Student: The target is an Apea-like HEPN domain-containing protein from Hyphomicrobiales: MSIDLTAANSLPPLSYKLFKIFARFEFALKMAGYAVMSKGKVEVAWDRFANSAPLGRSFFDHVRQLNICPTLLDAPPKADCIDNGQYGFQQHASPPESVQELFGAVRRVRNNLFHGGKYFDTDQRRDRLFVREAIAILLLAAEQHPEVNFFFEGRA

The starting design is a 63-residue minibinder: MSEKEEVRELRKEFARLLKRFEKEARNSAGGDGDREEIEDQLDEKFLDLLEAALEALRRERRS

Co-folded model of the target and the binder:
């Protein structure tokens, strides 16, 4: 018996690349010490990472100067929600104004793809832009942060 | 070498492809095959742009 995966495979083509990068990136963050215990589980300390000395405001400004992620900067992904018992998406998402908010938008790209929200959405052009730009931000950050880069590339 | 010039040219090429995609999307309600080809080209150009940006950043650190 074979299962039809056509609908499951309808995500943007670069989604698989994004998922691999995210998985490796979160491993690197935990190994570099950007981890906390929260409710009995290890979680990534994204805000502490975003505000680390190699990143922070200067990274945010650099990313804006490169203009490689205009969609995330101008019209970031909305978070999913339950409104009056109905699954959907928020009406607005504010443009990021800080490095923490930029990585928040990047995480929403992954979360919306991984947790099914994008099968509800019919605007595939924006989803492709989000995936492209999320990949760029993660790889630029890994290049800029020596300790995270060390674990991300596996040069032990 | 001029990191700014290479990245600027790739950005212009990406913007041209994106505008072409927007035009094709408006004009071809049933032309899904052409849309997918344009999107694949955009994926490839964006990764080229990203690779150029990463390499330029590595060069600045070495000099």
């Amino acid at each position: 018996m074979s299962i039809d995966l056509t609908a499951a495979n309808s995500l943007p083509p670069l989604s698989y690349k994004l998922f691999k990068i995210f998985a490796r990136f979160e491993f690197a963050l935990k190994m570099a010490g950007y981890a906390v215990m929260s409710k009995g589980k290890v979680e990534v300390a994204w805000d502490r990472f975003a505000n680390s000395a190699p990143l922070g405001r200067s990274f945010f400004d650099h990313v804006r100067q490169l203009n490689i992620c205009p969609t995330l900067l101008d019209a970031p992904p909305k978070a999913d929600c339950i409104d009056n018992g109905q699954y959907g998406f928020q009406q607005h998402a504010s443009p990021p104004e800080s490095v923490q908010e930029l990585f928040g938008a990047v995480r929403r790209v992954r979360n919306n793809l991984f947790h099914g929200g994008k099968y509800f959405d019919t605007d595939q052009r924006r989803d492709r832009l989000f995936v492209r730009e999320a990949i760029a931000i993660l790889l630029l950050a890994a290049e800029q942060h020596p300790e995270v880069n060390f674990f991300f590339e596996g040069r032990a | 070498m001029s990191e700014k010039e290479e990245v600027r040219e790739l950005r212009k090429e990406f913007a041209r492809l994106l505008k072409r995609f927007e035009k094709e999307a408006r004009n071809s309600a049933g032309g899904d095959g052409d849309r997918e080809e344009i999107e694949d080209q955009l994926d490839e150009k964006f990764l080229d742009l990203l690779e150029a940006a990463l390499e330029a950043l590595r060069r600045e650190r070495r000099s």

What is the site like?

Tutor: It is mostly helical. The target's L66, I68, A136, L139 and L140 form a hydrophobic middle, with positive R125, R128 and R132 at one end and negative E143 and E153 at the other. The binder lays its second helix along it. All structures and binding effects here are computed predictions, not measurements.

Student: The first round swaps E39->A and L50->V in the binder. E39 touches target R128 and forms a salt bridge and backbone hydrogen bond with target R132; L50 touches target A136. Is binding unchanged?

Tutor: No, predicted binding drops sharply, with no reliable bound arrangement. Losing an acid beside the target's arginines is a plausible cause.

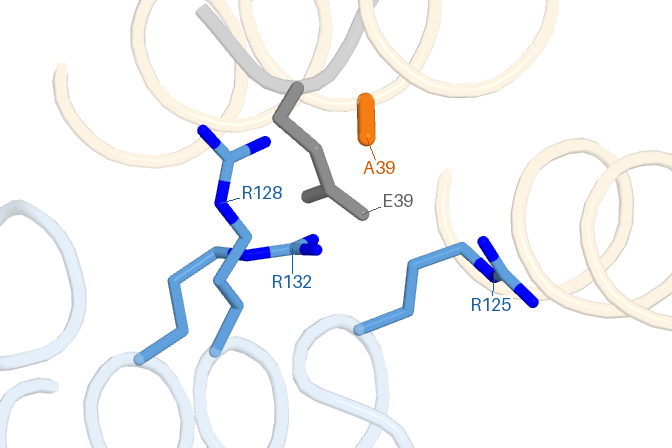
E39->A near target R125, R128 and R132, with the old side chain gray, the new one orange and target residues blue. Dashes in these pictures mark polar contacts in a single prediction; the text goes by what most predictions agree on, which may be fewer bonds.

Student: Briefly, what about E39->Q with R58->H, where R58 forms a salt bridge with target E143?

Tutor: They greatly impair predicted binding, leaving the binder's placement uncertain. Glutamine is neutral and histidine mostly so, which probably costs a charge pair at each end.

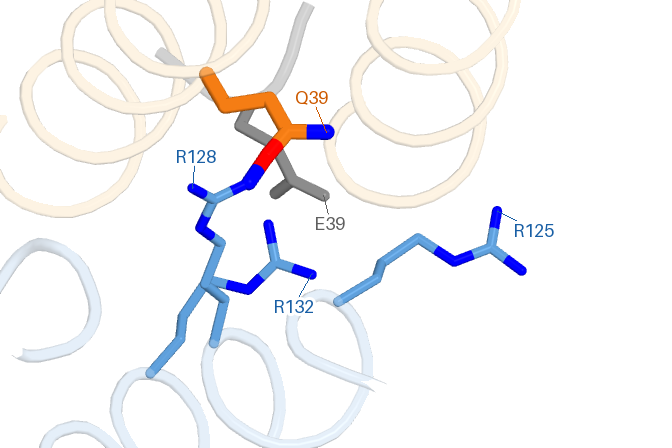
E39->Q beside target R125, R128 and R132.

Student: Would you expect E22->R and R58->P to loosen the hold? The old residues pair with target R125 and E143, respectively.

Tutor: Yes, the modelled hold loosens greatly, so the starting design stays. No dependable complex emerges, but arginine may repel target R125, and proline may both break a salt bridge and distort the helix.

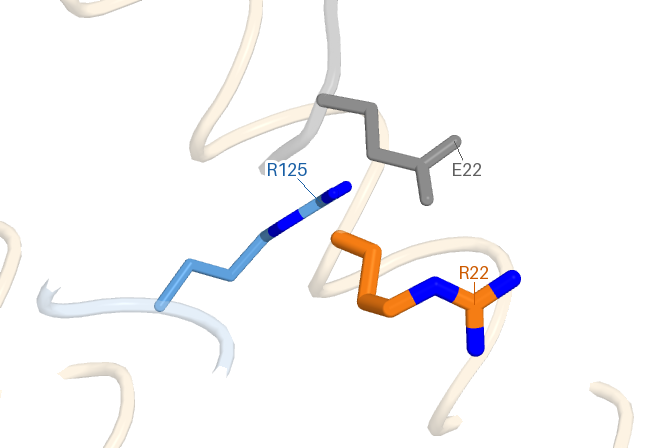
E22->R near target R125, with the variant laid onto the earlier design's pose.

Student: Is binding worse or better with F46->Y and L57->M? F46 rests against target I68, R132 and A136, and L57 against target E143.

Tutor: Better, as predicted, making this the best design so far. Y46 hydrogen-bonds to the backbone of target I68 and adds contact with target E133, while M57 reaches target L140, E143 and Q144. The hydroxyl, methionine's longer reach, or both could help.

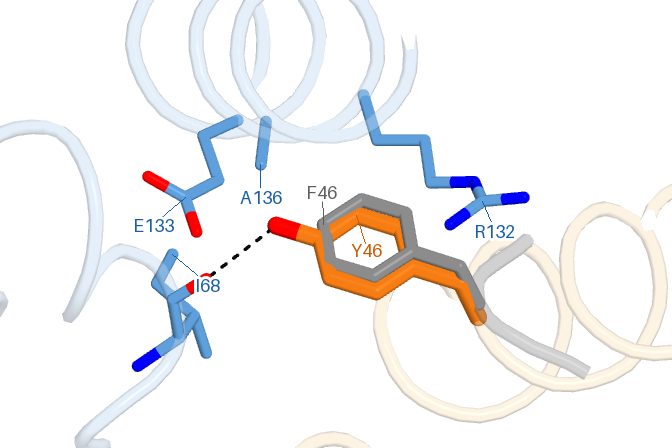
F46->Y among target I68, R132, E133 and A136.

Student: Carrying both forward, should we expect improvement from F14->L and D40->A? F14 has no steady target contact; D40 pairs with target R128.

Tutor: No, expect a steep decline, with no settled placement. A salt bridge is removed, and the smaller leucine might also weaken the binder's own packing.

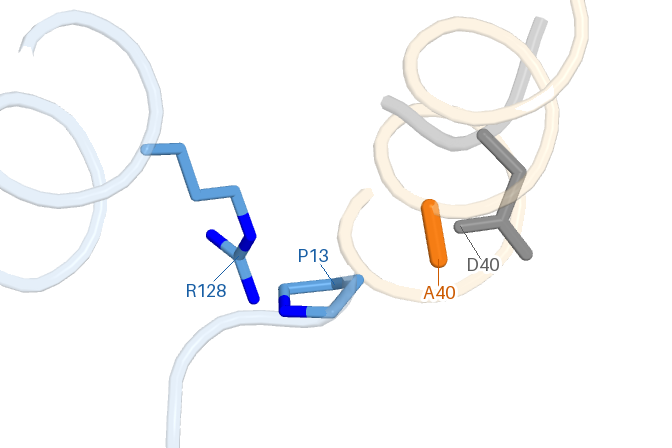
D40->A near target P13 and R128.

Student: Do L50->V, L54->R and E60->R leave binding unchanged? L50 touches target A136 and L140, L54 touches target L139, L140 and E143, and E60 has no steady partner.

Tutor: Yes, predicted binding is about the same, so they aren't kept. V50 meets target I68, A136 and L139, R54 forms salt bridges with target E143 and E153, and R60 grazes target H62. Losing both leucines' contact with target L140 may offset those gains.

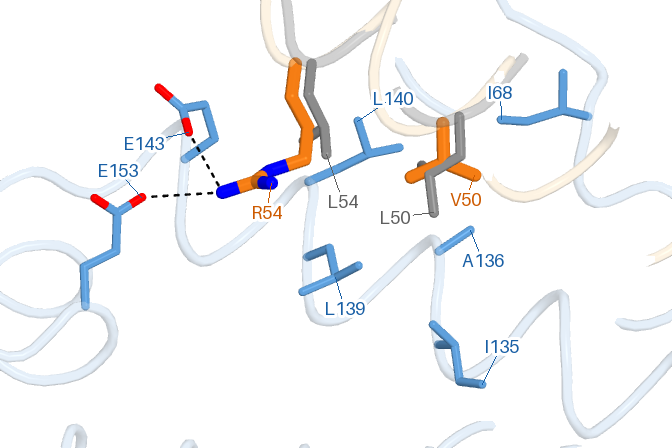
L54->R and L50->V with target I68, A136, L139, L140, E143 and E153.

Student: Briefly, E39->W with D43->W? Between them, these acids engage target R125, R128 and R132, and D43 also touches target L14.

Tutor: They severely impair computed binding, and no convincing complex forms. Bulky neutral rings probably suit this positive patch poorly.

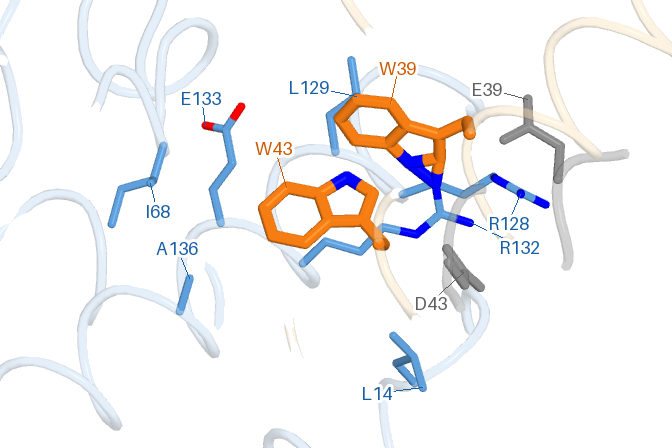
D43->W and E39->W near target L14, R128, L129 and R132.

Student: Would L42->I and L47->Y loosen the hold? L42 only brushes target R132, and L47 target L14 and K17.

Tutor: Yes, the predicted hold is far looser, with no clear docking position. Such light contacts don't explain the loss.

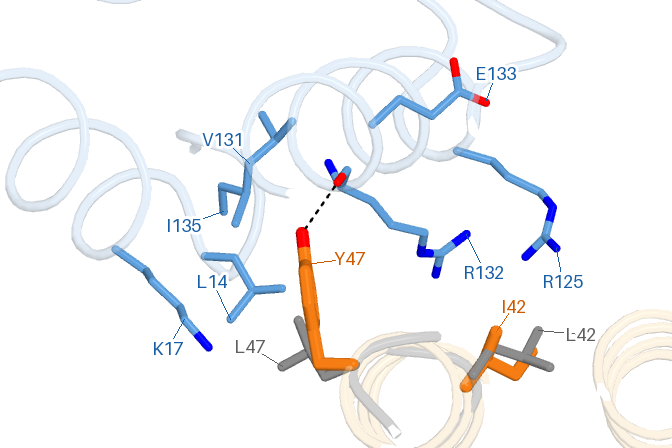
L47->Y and L42->I near target L14, K17 and R132.

Student: Is binding worse or better with E39->D and L54->K? E39 engages the target's three arginines, and L54 lies against target L139, L140 and E143.

Tutor: Far worse in the prediction, with no trustworthy structure. Aspartate keeps the charge but is shorter, so reach may matter, though the lysine could share the blame.

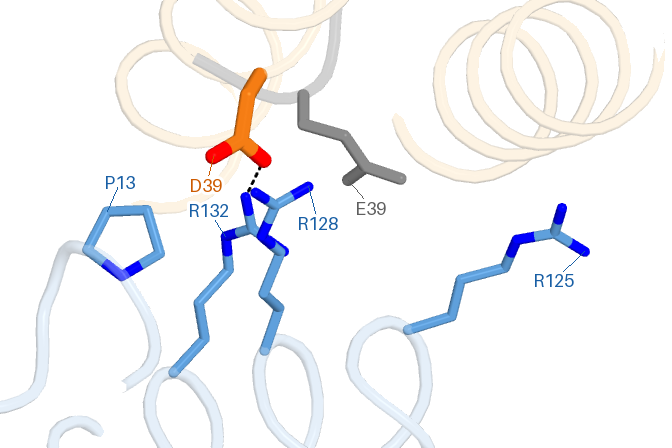
E39->D beside target R125, R128 and R132.

Student: Should we expect improvement from V7->R, E22->Y and L42->E? The old residues just graze target L66, R125 and R132, respectively.

Tutor: No, expect no meaningful change, so none is kept. Y22 settles against target L129, R7 and E42 make only glancing contacts, and binder E36 loses its salt bridge to target R128. The swapped positions seem peripheral.

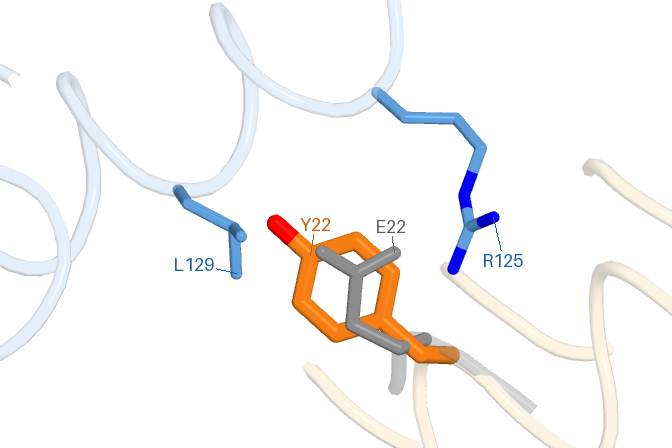
E22->Y with target R125 and L129.

Student: Do F21->W, E39->Q and L54->M leave binding unchanged? F21 leans on target R125, E39 engages the arginine patch, and L54 still meets target L139, L140 and E143.

Tutor: No, modelled binding falls a long way, and the contacts can't be assigned. Every round replacing E39 has fared badly, which implicates that glutamate, although it never changes alone.

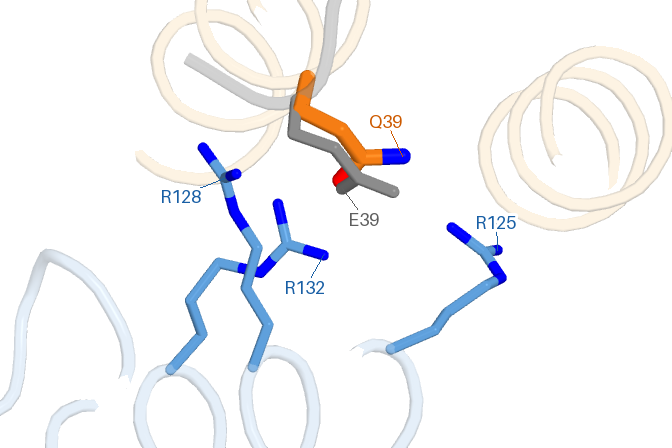
E39->Q facing target R125, R128 and R132.

Student: Briefly, L50->V, A53->I and L54->R? A53 touches target L66, while the leucines together cover target A136, L139, L140 and E143.

Tutor: They greatly improve predicted binding, and all three join the best design so far. V50 contacts target A136 and L139, and I53 spans target L66, I68 and L140. R54 pairs with target E143 and E153 and hydrogen-bonds to the backbone of target L139.

The same swaps at 50 and 54 gave no gain alongside E60->R, so isoleucine probably makes the difference, filling hydrophobic space and covering target L140 in the leucines' place. Keeping binder E60 could also contribute.

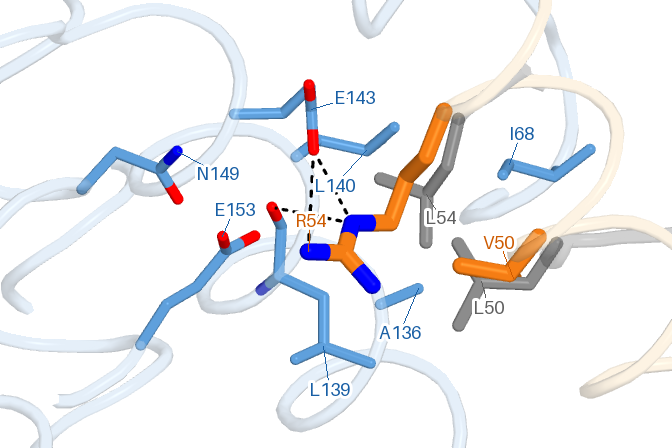
L54->R and L50->V among target A136, L139, L140, E143 and E153.

Student: From there, would D43->W, Y46->H and R54->V loosen the hold? D43 pairs with target R128 and R132, Y46 sits against target I68, R132, E133 and A136, and R54 bridges target E143 and E153.

Tutor: Yes, the computed hold weakens drastically, leaving no credible placement. Removing salt bridges at both ends while shrinking the central ring probably costs too much.

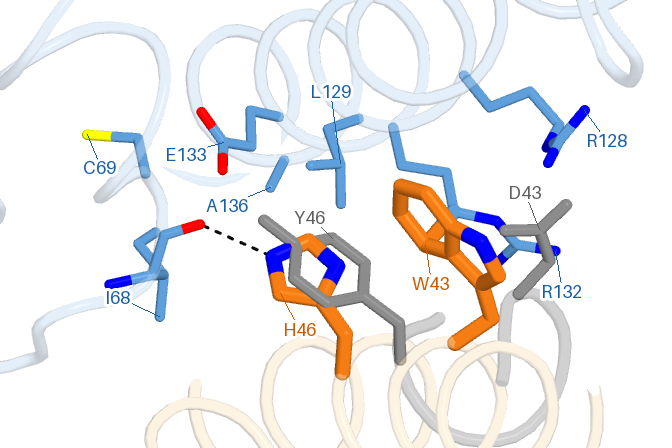
Y46->H and D43->W near target I68, R128, R132 and A136.

Student: Worse or better with R11->Y and Y46->F? The old residues hydrogen-bond to the target's backbone at L66 and I68, respectively.

Tutor: Neither; predicted binding is about level, and the best design so far stands. Y11 keeps the bond to target L66. F46 loses its bond but still contacts target I68, R132 and A136, suggesting that the ring matters more than the hydroxyl.

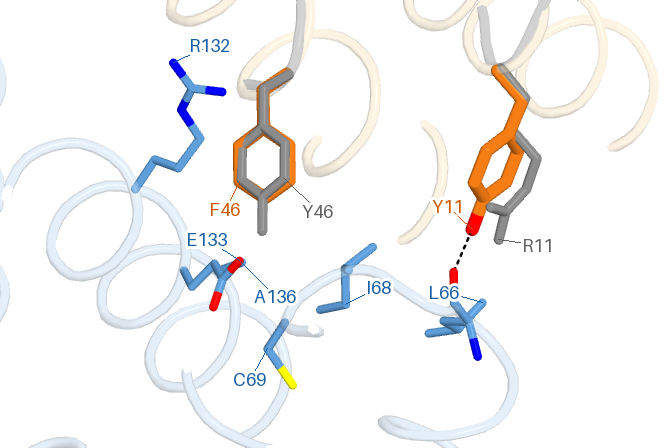
Y46->F and R11->Y with target L66, I68, R132 and A136.

Student: Should we expect improvement from D40->E, I53->L and R54->E? D40 pairs with target R128, I53 covers target L66, I68 and L140, and R54 pairs with target E143 and E153.

Tutor: No, expect a large decline, without a well-defined complex. Glutamate at 54 would face two target acids, so repulsion is likely, though the subtler swaps may also hurt.

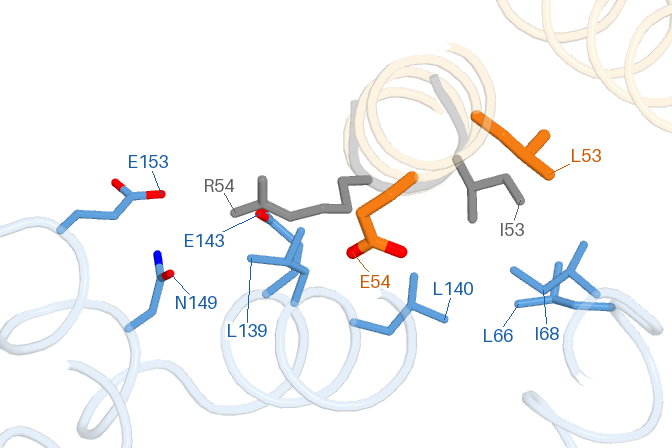
R54->E and I53->L near target L66, I68, E143 and E153, with the variant laid onto the earlier design's pose.

Student: Do A25->R and L42->V leave binding unchanged? A25 has no lasting target contact, and L42 skims target R132.

Tutor: Yes, it is essentially unchanged in the prediction, and neither is kept. R25 finds no steady partner and V42 still only skims target R132, so the interface probably changes little.

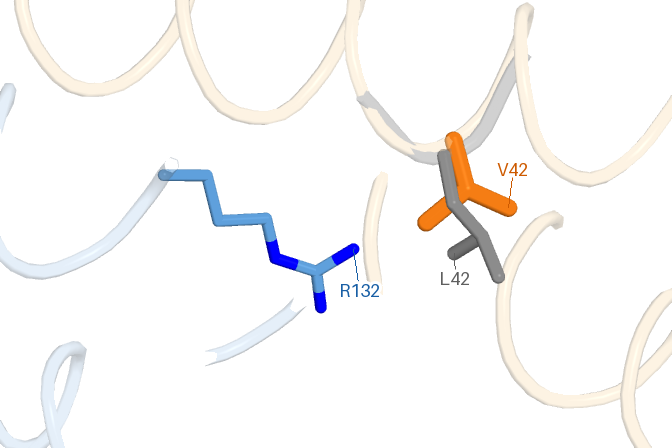
L42->V beside target R132.

Student: Briefly, R11->Y, I53->R and R58->D? R11 bonds to the backbone of target L66, I53 sits on the hydrophobic middle, and R58 pairs with target E143.

Tutor: They badly impair predicted binding, and the binder's position becomes unclear. R11->Y was tolerated earlier, so suspicion falls on putting a charge in the hydrophobic patch and an acid beside target E143.

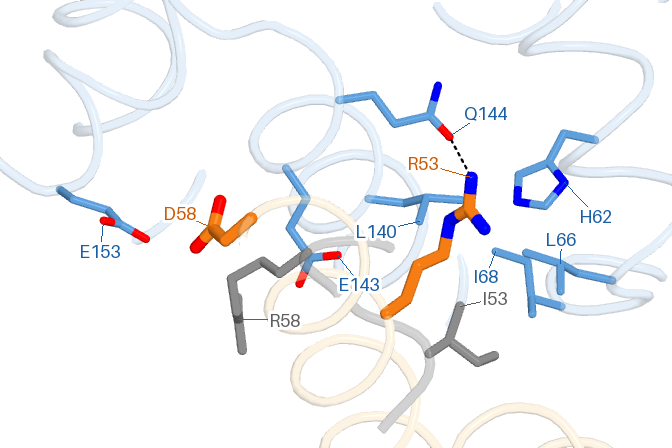
I53->R and R58->D near target L66, I68, L140 and E143.

Student: Which design is best overall?

Tutor: The one carrying F46->Y, L50->V, A53->I, L54->R and L57->M, predicted to bind far better than the start: MSEKEEVRELRKEFARLLKRFEKEARNSAGGDGDREEIEDQLDEKYLDLVEAIREAMRRERRS

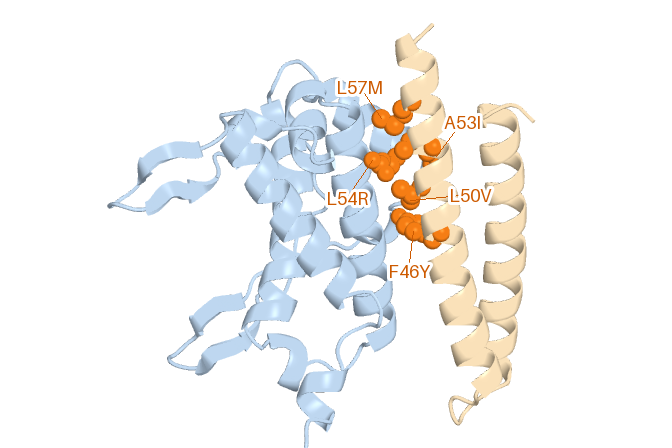
The final complex, with the target pale blue, the binder pale orange and side chains that differ from the start as orange spheres.

Student: So what does this target want from a binder?

Tutor: The predictions favor a helix matching three zones, though swaps came in groups, so individual roles are inferred. Facing the target's arginines, especially R128 and R132, they favor acids: binder E39, D40 and D43.

Across the hydrophobic middle, they favor tyrosine or phenylalanine at binder position 46 and isoleucine at 53, with valine fitting at 50. At the acidic end, they favor binder R54 pairing with target E143 and E153, binder R58 and R61 also pairing with target E143, and methionine at 57 alongside.

Binder positions 7, 11 and 25 appear more forgiving. The predictions argue against neutralizing the acidic cluster or crowding it with large rings, putting charge at 53, placing acids at 54 or 58, or introducing proline into the binding helix.